Interviewer: The site on this bacterial HIT family protein mixes an arginine, exposed backbone, prolines and aromatic rings. How does a nanobody satisfy charge, hydrogen bonding and nonpolar shape all at once?

The target sequence is: MKTFGNFDPRSIVAEDDLFTLIWDKYPVSPGHLLIVVKRPVARFQELTDNERSRLMHWMAWSTDHLYSTLQPKPDGINFGLNDGEAAGQTVGQLHFHMIPRYRGDAPDPRGGVRFVLPERARYW

The starting nanobody is: QVQLVESGGGLVQAGDSLRLSCAASGRTFSNVDSGWFRQALGKEREFVAVIDWEDGSTYYTDSVKGRFTISRDNAKNTVYLQMNSLKPEDTAVYYCARGQPIFDLEDVNELQFFYWGQGTQVTVSS

Predicted starting complex, target first:
């Protein structure tokens, strides 16, 4: 499973000593953001306590950033991580997805992240 | 907050020229690509032109190539669309947009743009 390699500097939104935030190269929505760990680790359980704490910080920062800077403003956000090949992980460097949502961007947004298994997602 | 404001739209005759301007106010990212989209009545919004923030490379949809020119003035934080040889088919609301860097300028997608203006009407009569 490949890592991200070198980031294009143009795509970097923010970074610190543990994480780099980048625009997703293949966004599913305007402002689709990735929070990428700098260490070459693939799985969530490989993160240190410090890294997990910092990931939470960046999730909060990204939420505020997306709501305050994008125009039109998002109406919601899906948060997600594909941990392991069975969950659809295709890049072997841990990255957390921030996917802004806009009213009307789907005909029926109910279920949200449940649609990773579309035939089982509905509970209504 | 970033605001994009289009200006320069109006009613013109076929064959005329117009220059659209898009001024950005507020904090702007230096590493965003700029583009123009348009939406004719009853149609989906479509890509018109894009300019790379770094090297100024441009790409145009086929129907405007050779007639439209996108340009920028970084000192004024403004992007322009020079529209020459206008046709009735160019009638639309024109939107400026800014977004993430686009590495394949031949594969421009509106999902890559996350700052949008309110639009300016261009009407070309025959």
């Amino acid at each position: 499973m490949k890592t991200f390699g070198n980031f294009d500097p143009r795509s970097i939104v923010a970074e610190d000593d543990l994480f780099t935030l980048i625009w997703d190269k293949y966004p599913v929505s305007p402002g689709h953001l990735l929070i990428v760990v700098k260490r070459p680790v693939a799985r969530f359980q490989e993160l240190t306590d410090n890294e997990r704490s910092r990931l939470m910080h960046w999730m909060a920062w990204s939420t505020d950033h997306l709501y305050s800077t994008l125009q039109p403003k998002p109406d919601g956000i899906n948060f997600g991580l594909n941990d392991g090949e069975a969950a659809g992980q295709t890049v072997g460097q841990l990255h957390f997805h921030m996917i802004p949502r806009y009213r009307g961007d789907a005909p029926d947004p109910r279920g949200g992240v449940r649609f990773v298994l579309p035939e089982r997602a509905r509970y209504w | 907050q970033v605001q994009l404001v289009e200006s320069g739209g109006g009613l013109v005759q076929a064959g005329d020229s117009l220059r659209l301007s898009c001024a950005a106010s507020g904090r702007t990212f230096s590493n965003v690509d700029s583009g123009w989209f348009r939406q004719a009545l009853g149609k989906e919004r479509e890509f018109v032109a894009v300019i790379d923030w770094e090297d100024g490379s441009t790409y145009y949809t086929d129907s405007v190539k050779g007639r439209f020119t996108i340009s920028r003035d970084n000192a004024k934080n403004t992007v322009y669309l020079q529209m020459n040889s206008l046709k009735p088919e160019d009638t639309a609301v024109y939107y400026c947009a800014r977004g993430q860097p686009i590495f394949d300028l031949e594969d421009v997608n509106e999902l890559q743009f996350f700052y949008w203006g309110q639009g300016t009407q261009v009407t070309v009569s025959s």

Designer: It divides the work. CDR1 and CDR2 meet the target's Arg10, while CDR3 stretches across the target's Trp23, Pro27, Pro30 and Leu70. Numbering is sequential along each chain, not by an antibody scheme. Every structure and outcome here is a model's prediction, with no experiment behind it.

Interviewer: The starting design is the running best for now. What happens when its CDR3 residue Pro101 goes to Trp?

Designer: That mutant scores below the start. Proline rests against the target's Arg10 and Ser11, whereas with tryptophan the complex has no reliable predicted arrangement. The loop may need proline's stiffness or lack room for an indole.

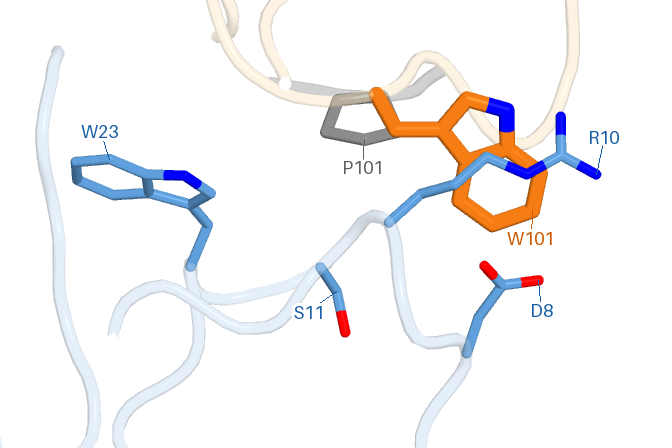
Pro101 to Trp near the target's Asp8, Arg10, Ser11 and Trp23, with the old side chain gray, the new one orange and target residues blue. Throughout, dashed lines are the polar contacts of just the one model drawn; the text counts only contacts that most of the models share.

Interviewer: And Asn31 to Asp, in CDR1?

Designer: It comes out level, so Asn31 stays. Both side chains lie against the target's Arg10, but aspartate loses the hydrogen bond to that residue's backbone and forms no salt bridge. An acid beside an arginine does not guarantee a gain.

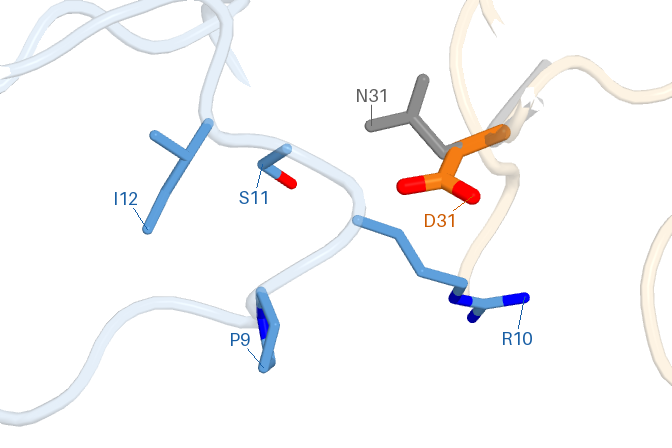
Asn31 to Asp beside the target's Pro9, Arg10, Ser11 and Ile12.

Interviewer: What about Trp53 to Glu, in CDR2?

Designer: This scores above the start and becomes the running best. Tryptophan has no consistent target contact, and glutamate only grazes the target's Arg10, while the binder's Trp116 loses touch with the target's Pro72. Contacts explain little, though trading an idle ring for negative charge near the arginine may help.

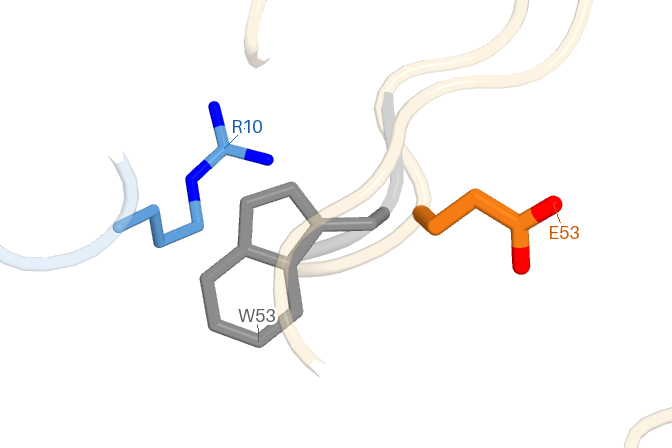
Trp53 to Glu, with the target's Arg10.

Interviewer: With Glu53 in place, how does Phe114 to Val in CDR3 fare?

Designer: It falls below the running best. Valine keeps the contacts with the target's Pro30 and Leu70 and the backbone hydrogen bond to Gln71, but no longer reaches Trp23. I infer that this nonpolar patch needs the ring's length and breadth.

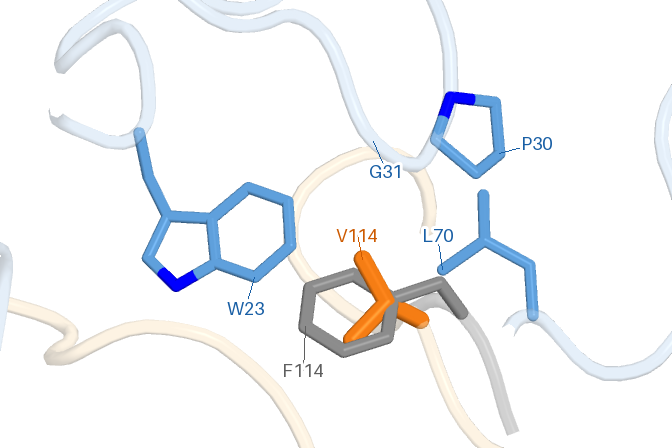
Phe114 to Val among the target's Trp23, Pro30, Gly31 and Leu70.

Interviewer: Back in CDR1, what does Asn31 to Trp do?

Designer: The mutant scores below the running best. Tryptophan touches the target's Arg10 as asparagine does, but the binder's Phe114 comes away from the target's Pro30. Since the similarly sized aspartate is tolerated, bulk may be the trouble, nudging the whole nanobody.

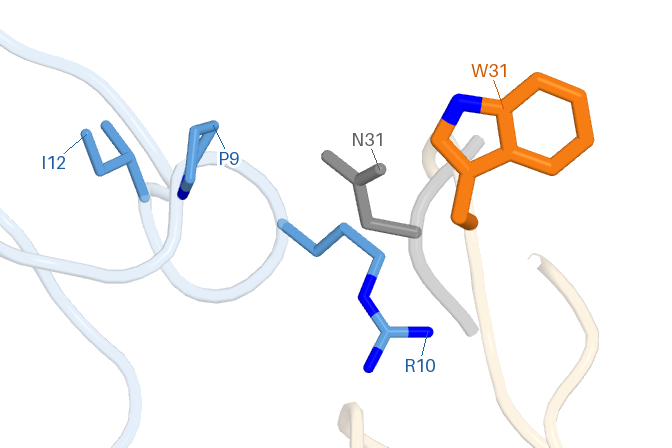
Asn31 to Trp near the target's Pro9, Arg10 and Ile12.

Interviewer: How about Gln100 to Leu, in CDR3?

Designer: That lands below the running best. Glutamine leans on the target's Trp23 and hydrogen-bonds to the Asp24 backbone. Leucine keeps Trp23 and adds Arg10 and Ser11, but its side chain cannot hydrogen-bond. Other contacts shift too, and the binder's Asp52 loses its salt bridge to Arg10. The new nonpolar contacts apparently fail to repay the polar losses.

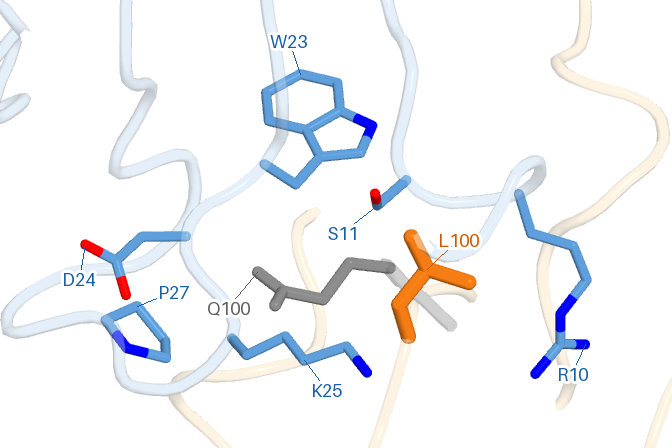
Gln100 to Leu with the target's Arg10, Ser11, Trp23, Asp24, Lys25 and Pro27.

Interviewer: And Tyr115 to Asn, at the end of CDR3?

Designer: It scores far above the running best and takes its place. Tyrosine lies against the target's Leu70 and Gln71, while asparagine only brushes those and Thr69. The binder's Trp116 regains the target's Pro72, although its Phe103 leaves the target's Lys25. Perhaps the smaller side chain lets this stretch settle, but the contacts hardly account for so large a gain.

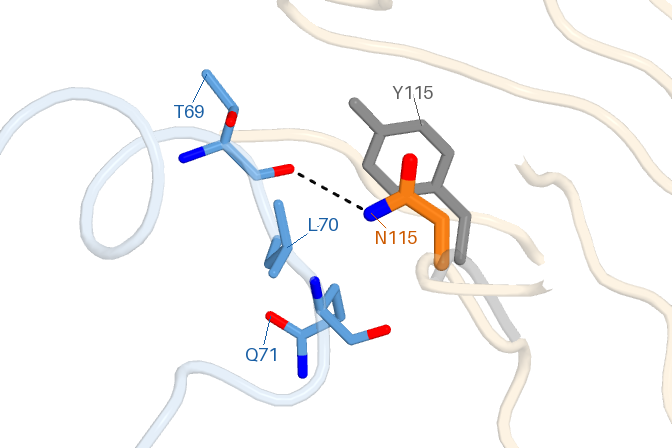
Tyr115 to Asn beside the target's Thr69, Leu70 and Gln71.

Interviewer: Now carrying Glu53 and Asn115, what comes of Phe29 to Tyr, Asn31 to Gln and Phe113 to Leu together?

Designer: The combination drops far below the running best, and no dependable complex is predicted. Beforehand, Phe29 nestles among the target's Trp23, His65, Thr69 and Leu70, Asn31 meets Arg10, and Phe113 skims Pro30. An added hydroxyl might sit badly in that cluster, but no single swap can be blamed.

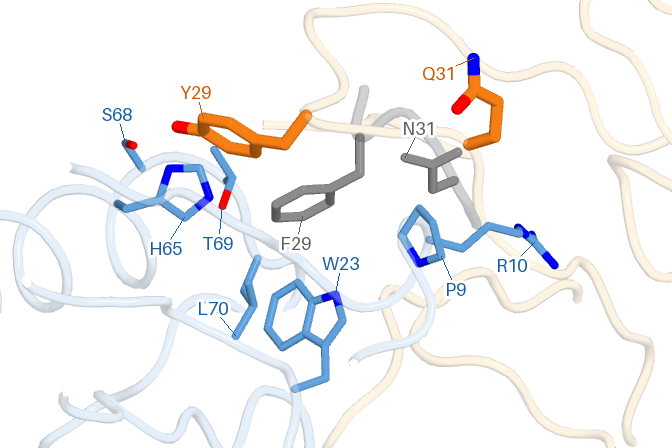
Phe29 to Tyr and Asn31 to Gln, overlaid on the earlier pose, with the target's Pro9, Arg10, Trp23, His65, Ser68, Thr69 and Leu70.

Interviewer: What does Leu111 to Met bring to CDR3?

Designer: It scores about even and is not kept. Leucine covers the target's Val28 and Pro30, and the longer, more flexible methionine adds Pro27 and Ser29. Either seems to suit this loop, and wider coverage alone brings no clear advantage.

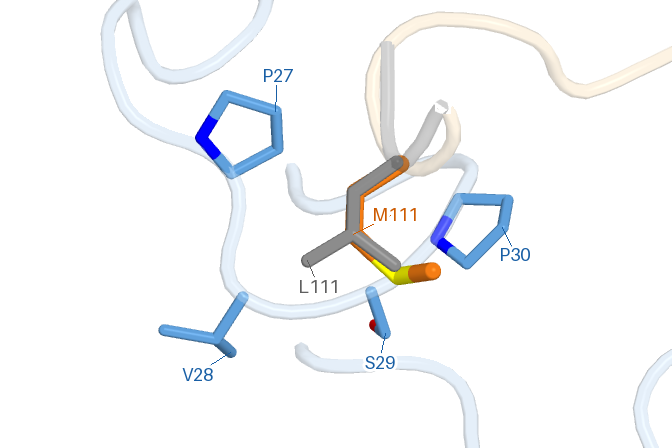
Leu111 to Met along the target's Pro27, Val28, Ser29 and Pro30.

Interviewer: And Glu54 to Ser, in CDR2?

Designer: That ties with the running best, which stays unchanged. Serine still touches the target's Arg10 but gives up glutamate's salt bridge, and the binder's Phe103 picks up the target's Lys25. The bridge may be dispensable because the binder's Asp52 already pairs with that arginine.

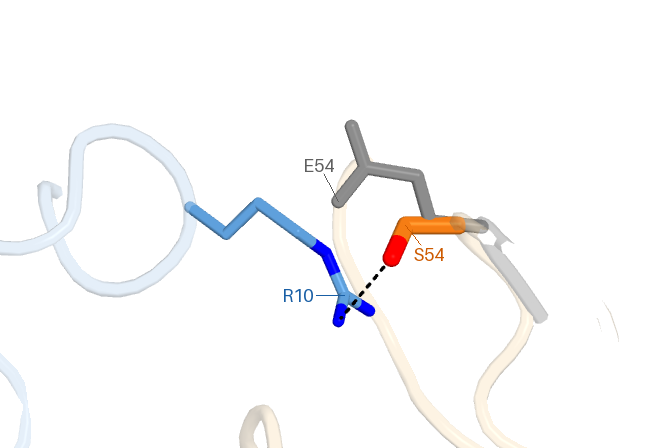
Glu54 to Ser next to the target's Arg10.

Interviewer: Suppose Asn31 goes to Ser, Asp52 to Glu and Gln112 to Ile.

Designer: Then the mutant scores far below the running best, with no trustworthy placement on the target. The original residues touch the target's Arg10, form a salt bridge with it and contact Pro27, respectively. Lengthening the acid could spoil the bridge's geometry, though the effects of these swaps cannot be separated.

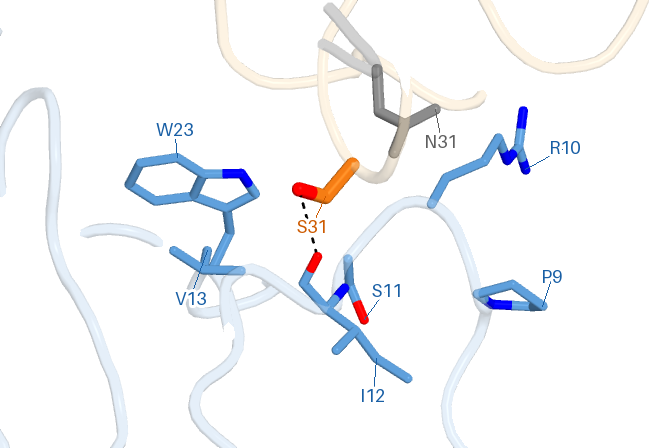
Asn31 to Ser with the target's Pro9, Arg10, Ser11, Ile12, Val13 and Trp23.

Interviewer: What about Phe29 to Leu combined with Glu54 to Ser and Leu111 to Met?

Designer: This mutant scores above the running best, and all three swaps carry forward. Of phenylalanine's target partners, Leu29 keeps only Thr69. Ser54 touches the target's Arg10 without a salt bridge, and Met111 spans Pro27 through Pro30. The binder's Gln100 gains the target's Pro27, and its Phe103 moves from the target's Asp8 to Lys25 and Tyr26.

Ser54 and Met111 each make little difference alone, so either Leu29 or the combination may let CDR3 seat better. Leu29 is never tried by itself.

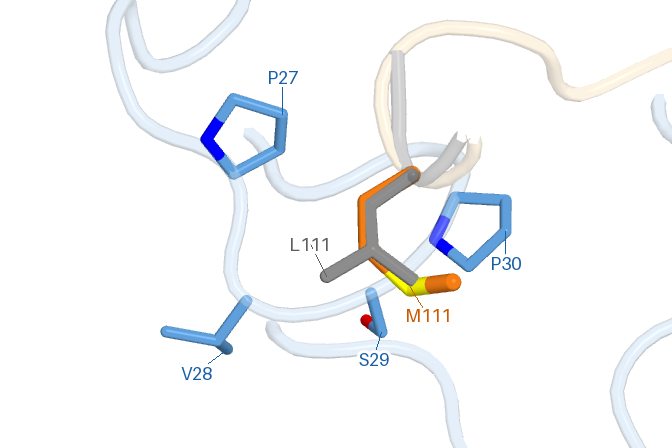
Leu111 to Met against the target's Pro27, Val28, Ser29 and Pro30.

Interviewer: On that design, how does Val32 to Thr in CDR1 do?

Designer: It scores level, and valine stays. Both residues hydrogen-bond to the target's Arg10 through their own backbone, which probably explains why a side chain of similar shape changes so little.

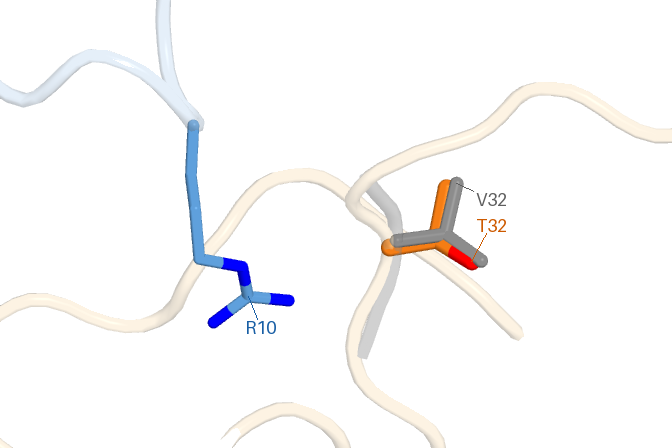
Val32 to Thr with the target's Arg10.

Interviewer: Does Asn31 to Asp behave any differently in this setting?

Designer: No, it again scores on a par with the running best and is left out. Either residue rests against the target's Arg10, and aspartate still makes no salt bridge. Size appears to matter more than charge here.

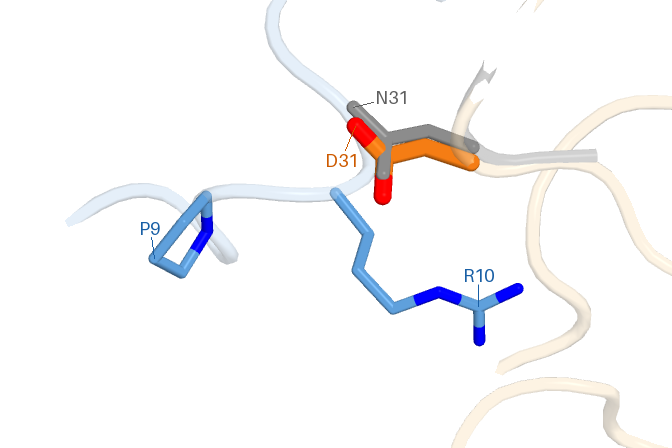
Asn31 to Asp near the target's Pro9 and Arg10.

Interviewer: And Phe113 to Tyr, in CDR3?

Designer: That one scores below the running best. Either ring just skims the target's Pro30, so local contacts offer no explanation. Elsewhere, the binder's Ser54 gains a hydrogen bond to the target's Arg10 while Val32 loses one, and Phe103 trades the target's Lys25 and Tyr26 for Asp8. The hydroxyl may act indirectly, through loop shape.

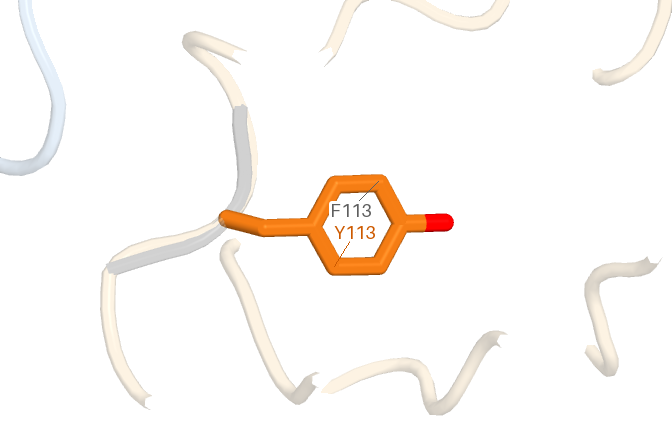
Phe113 to Tyr, with no target residue near enough to be drawn.

Interviewer: What happens with Asn31 to Ala, Met111 to Arg and Gln112 to Leu?

Designer: Together they score below the running best. Ala31 and Leu112 keep their contacts with the target's Arg10 and Pro27, respectively. Arg111 gains a hydrogen bond to the Pro27 backbone but gives up Ser29 and Pro30. The binder also loses Val32's bond to Arg10, Gln100's contact with Pro27 and Phe103's with Lys25. A charge may suit this mostly nonpolar loop poorly, but that swap is not isolated.

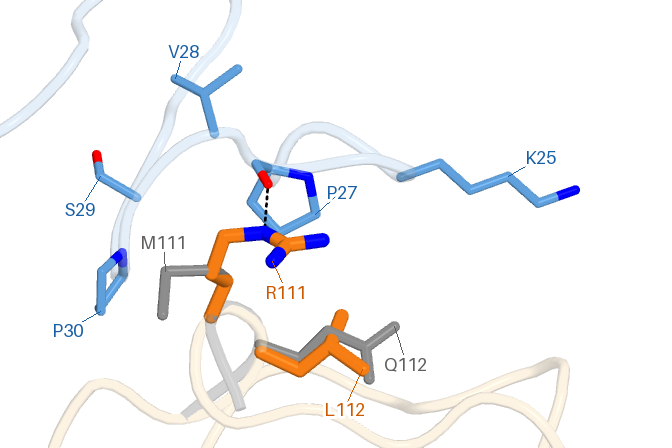
Met111 to Arg and Gln112 to Leu beside the target's Lys25, Pro27, Val28, Ser29 and Pro30.

Interviewer: And Asp52 to Trp with Gln112 to Leu and Phe114 to Lys?

Designer: This scores far below the running best, and the prediction offers no credible complex. The swaps remove the acid paired with the target's Arg10, alter a contact with Pro27, and put a charge where a ring meets Trp23, Pro30, Gly31 and Leu70. Losing the acid or the ring could plausibly do harm, but their shares are unknown.

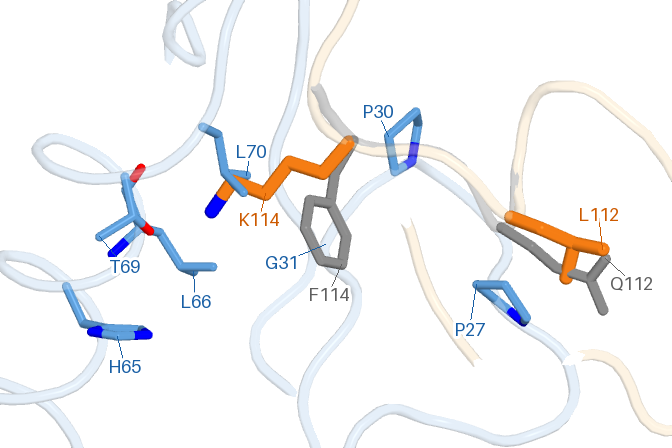
Phe114 to Lys and Gln112 to Leu, overlaid on the earlier pose, with the target's Pro27, Pro30, Gly31, His65, Leu66, Thr69 and Leu70.

Interviewer: Which design is best overall?

Designer: The one carrying Phe29 to Leu, Trp53 to Glu, Glu54 to Ser, Leu111 to Met and Tyr115 to Asn. It scores far above the start, with a confidently predicted interface.

Its sequence is: QVQLVESGGGLVQAGDSLRLSCAASGRTLSNVDSGWFRQALGKEREFVAVIDESDGSTYYTDSVKGRFTISRDNAKNTVYLQMNSLKPEDTAVYYCARGQPIFDLEDVNEMQFFNWGQGTQVTVSS

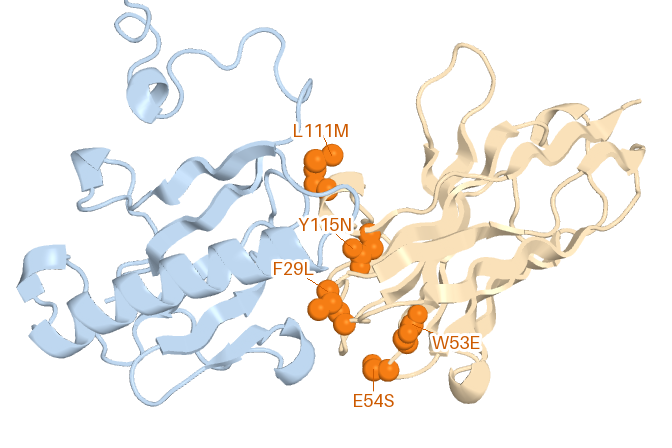
The whole final complex, with the target pale blue, the binder pale orange and side chains that differ from the start as orange spheres.

Interviewer: So what does this target want from a binder?

Designer: Around the target's Arg10, the predictions favor salt bridges from the binder's Asp33 and Asp52, a backbone hydrogen bond from residue 32, and a compact Asn or Asp at 31. Glutamate is preferred to tryptophan at 53, while 54 needs no charge.

In CDR3, they favor Gln100 bonding to the target's Asp24 backbone, proline at 101, and leucine or methionine at 111 over the target's Val28 and Pro30. Phe114 fills the patch formed by the target's Trp23, Pro30 and Leu70, and the backbones of binder residues 114 and 116 pair with the target's Gln71. At 115 they favor the small, polar asparagine, which in the final model hydrogen-bonds to the target's Thr69 backbone.

They argue against tryptophan at binder positions 31 or 101, leucine at 100, tyrosine at 113 and valine at 114, and against assuming that more contacts mean stronger predicted binding.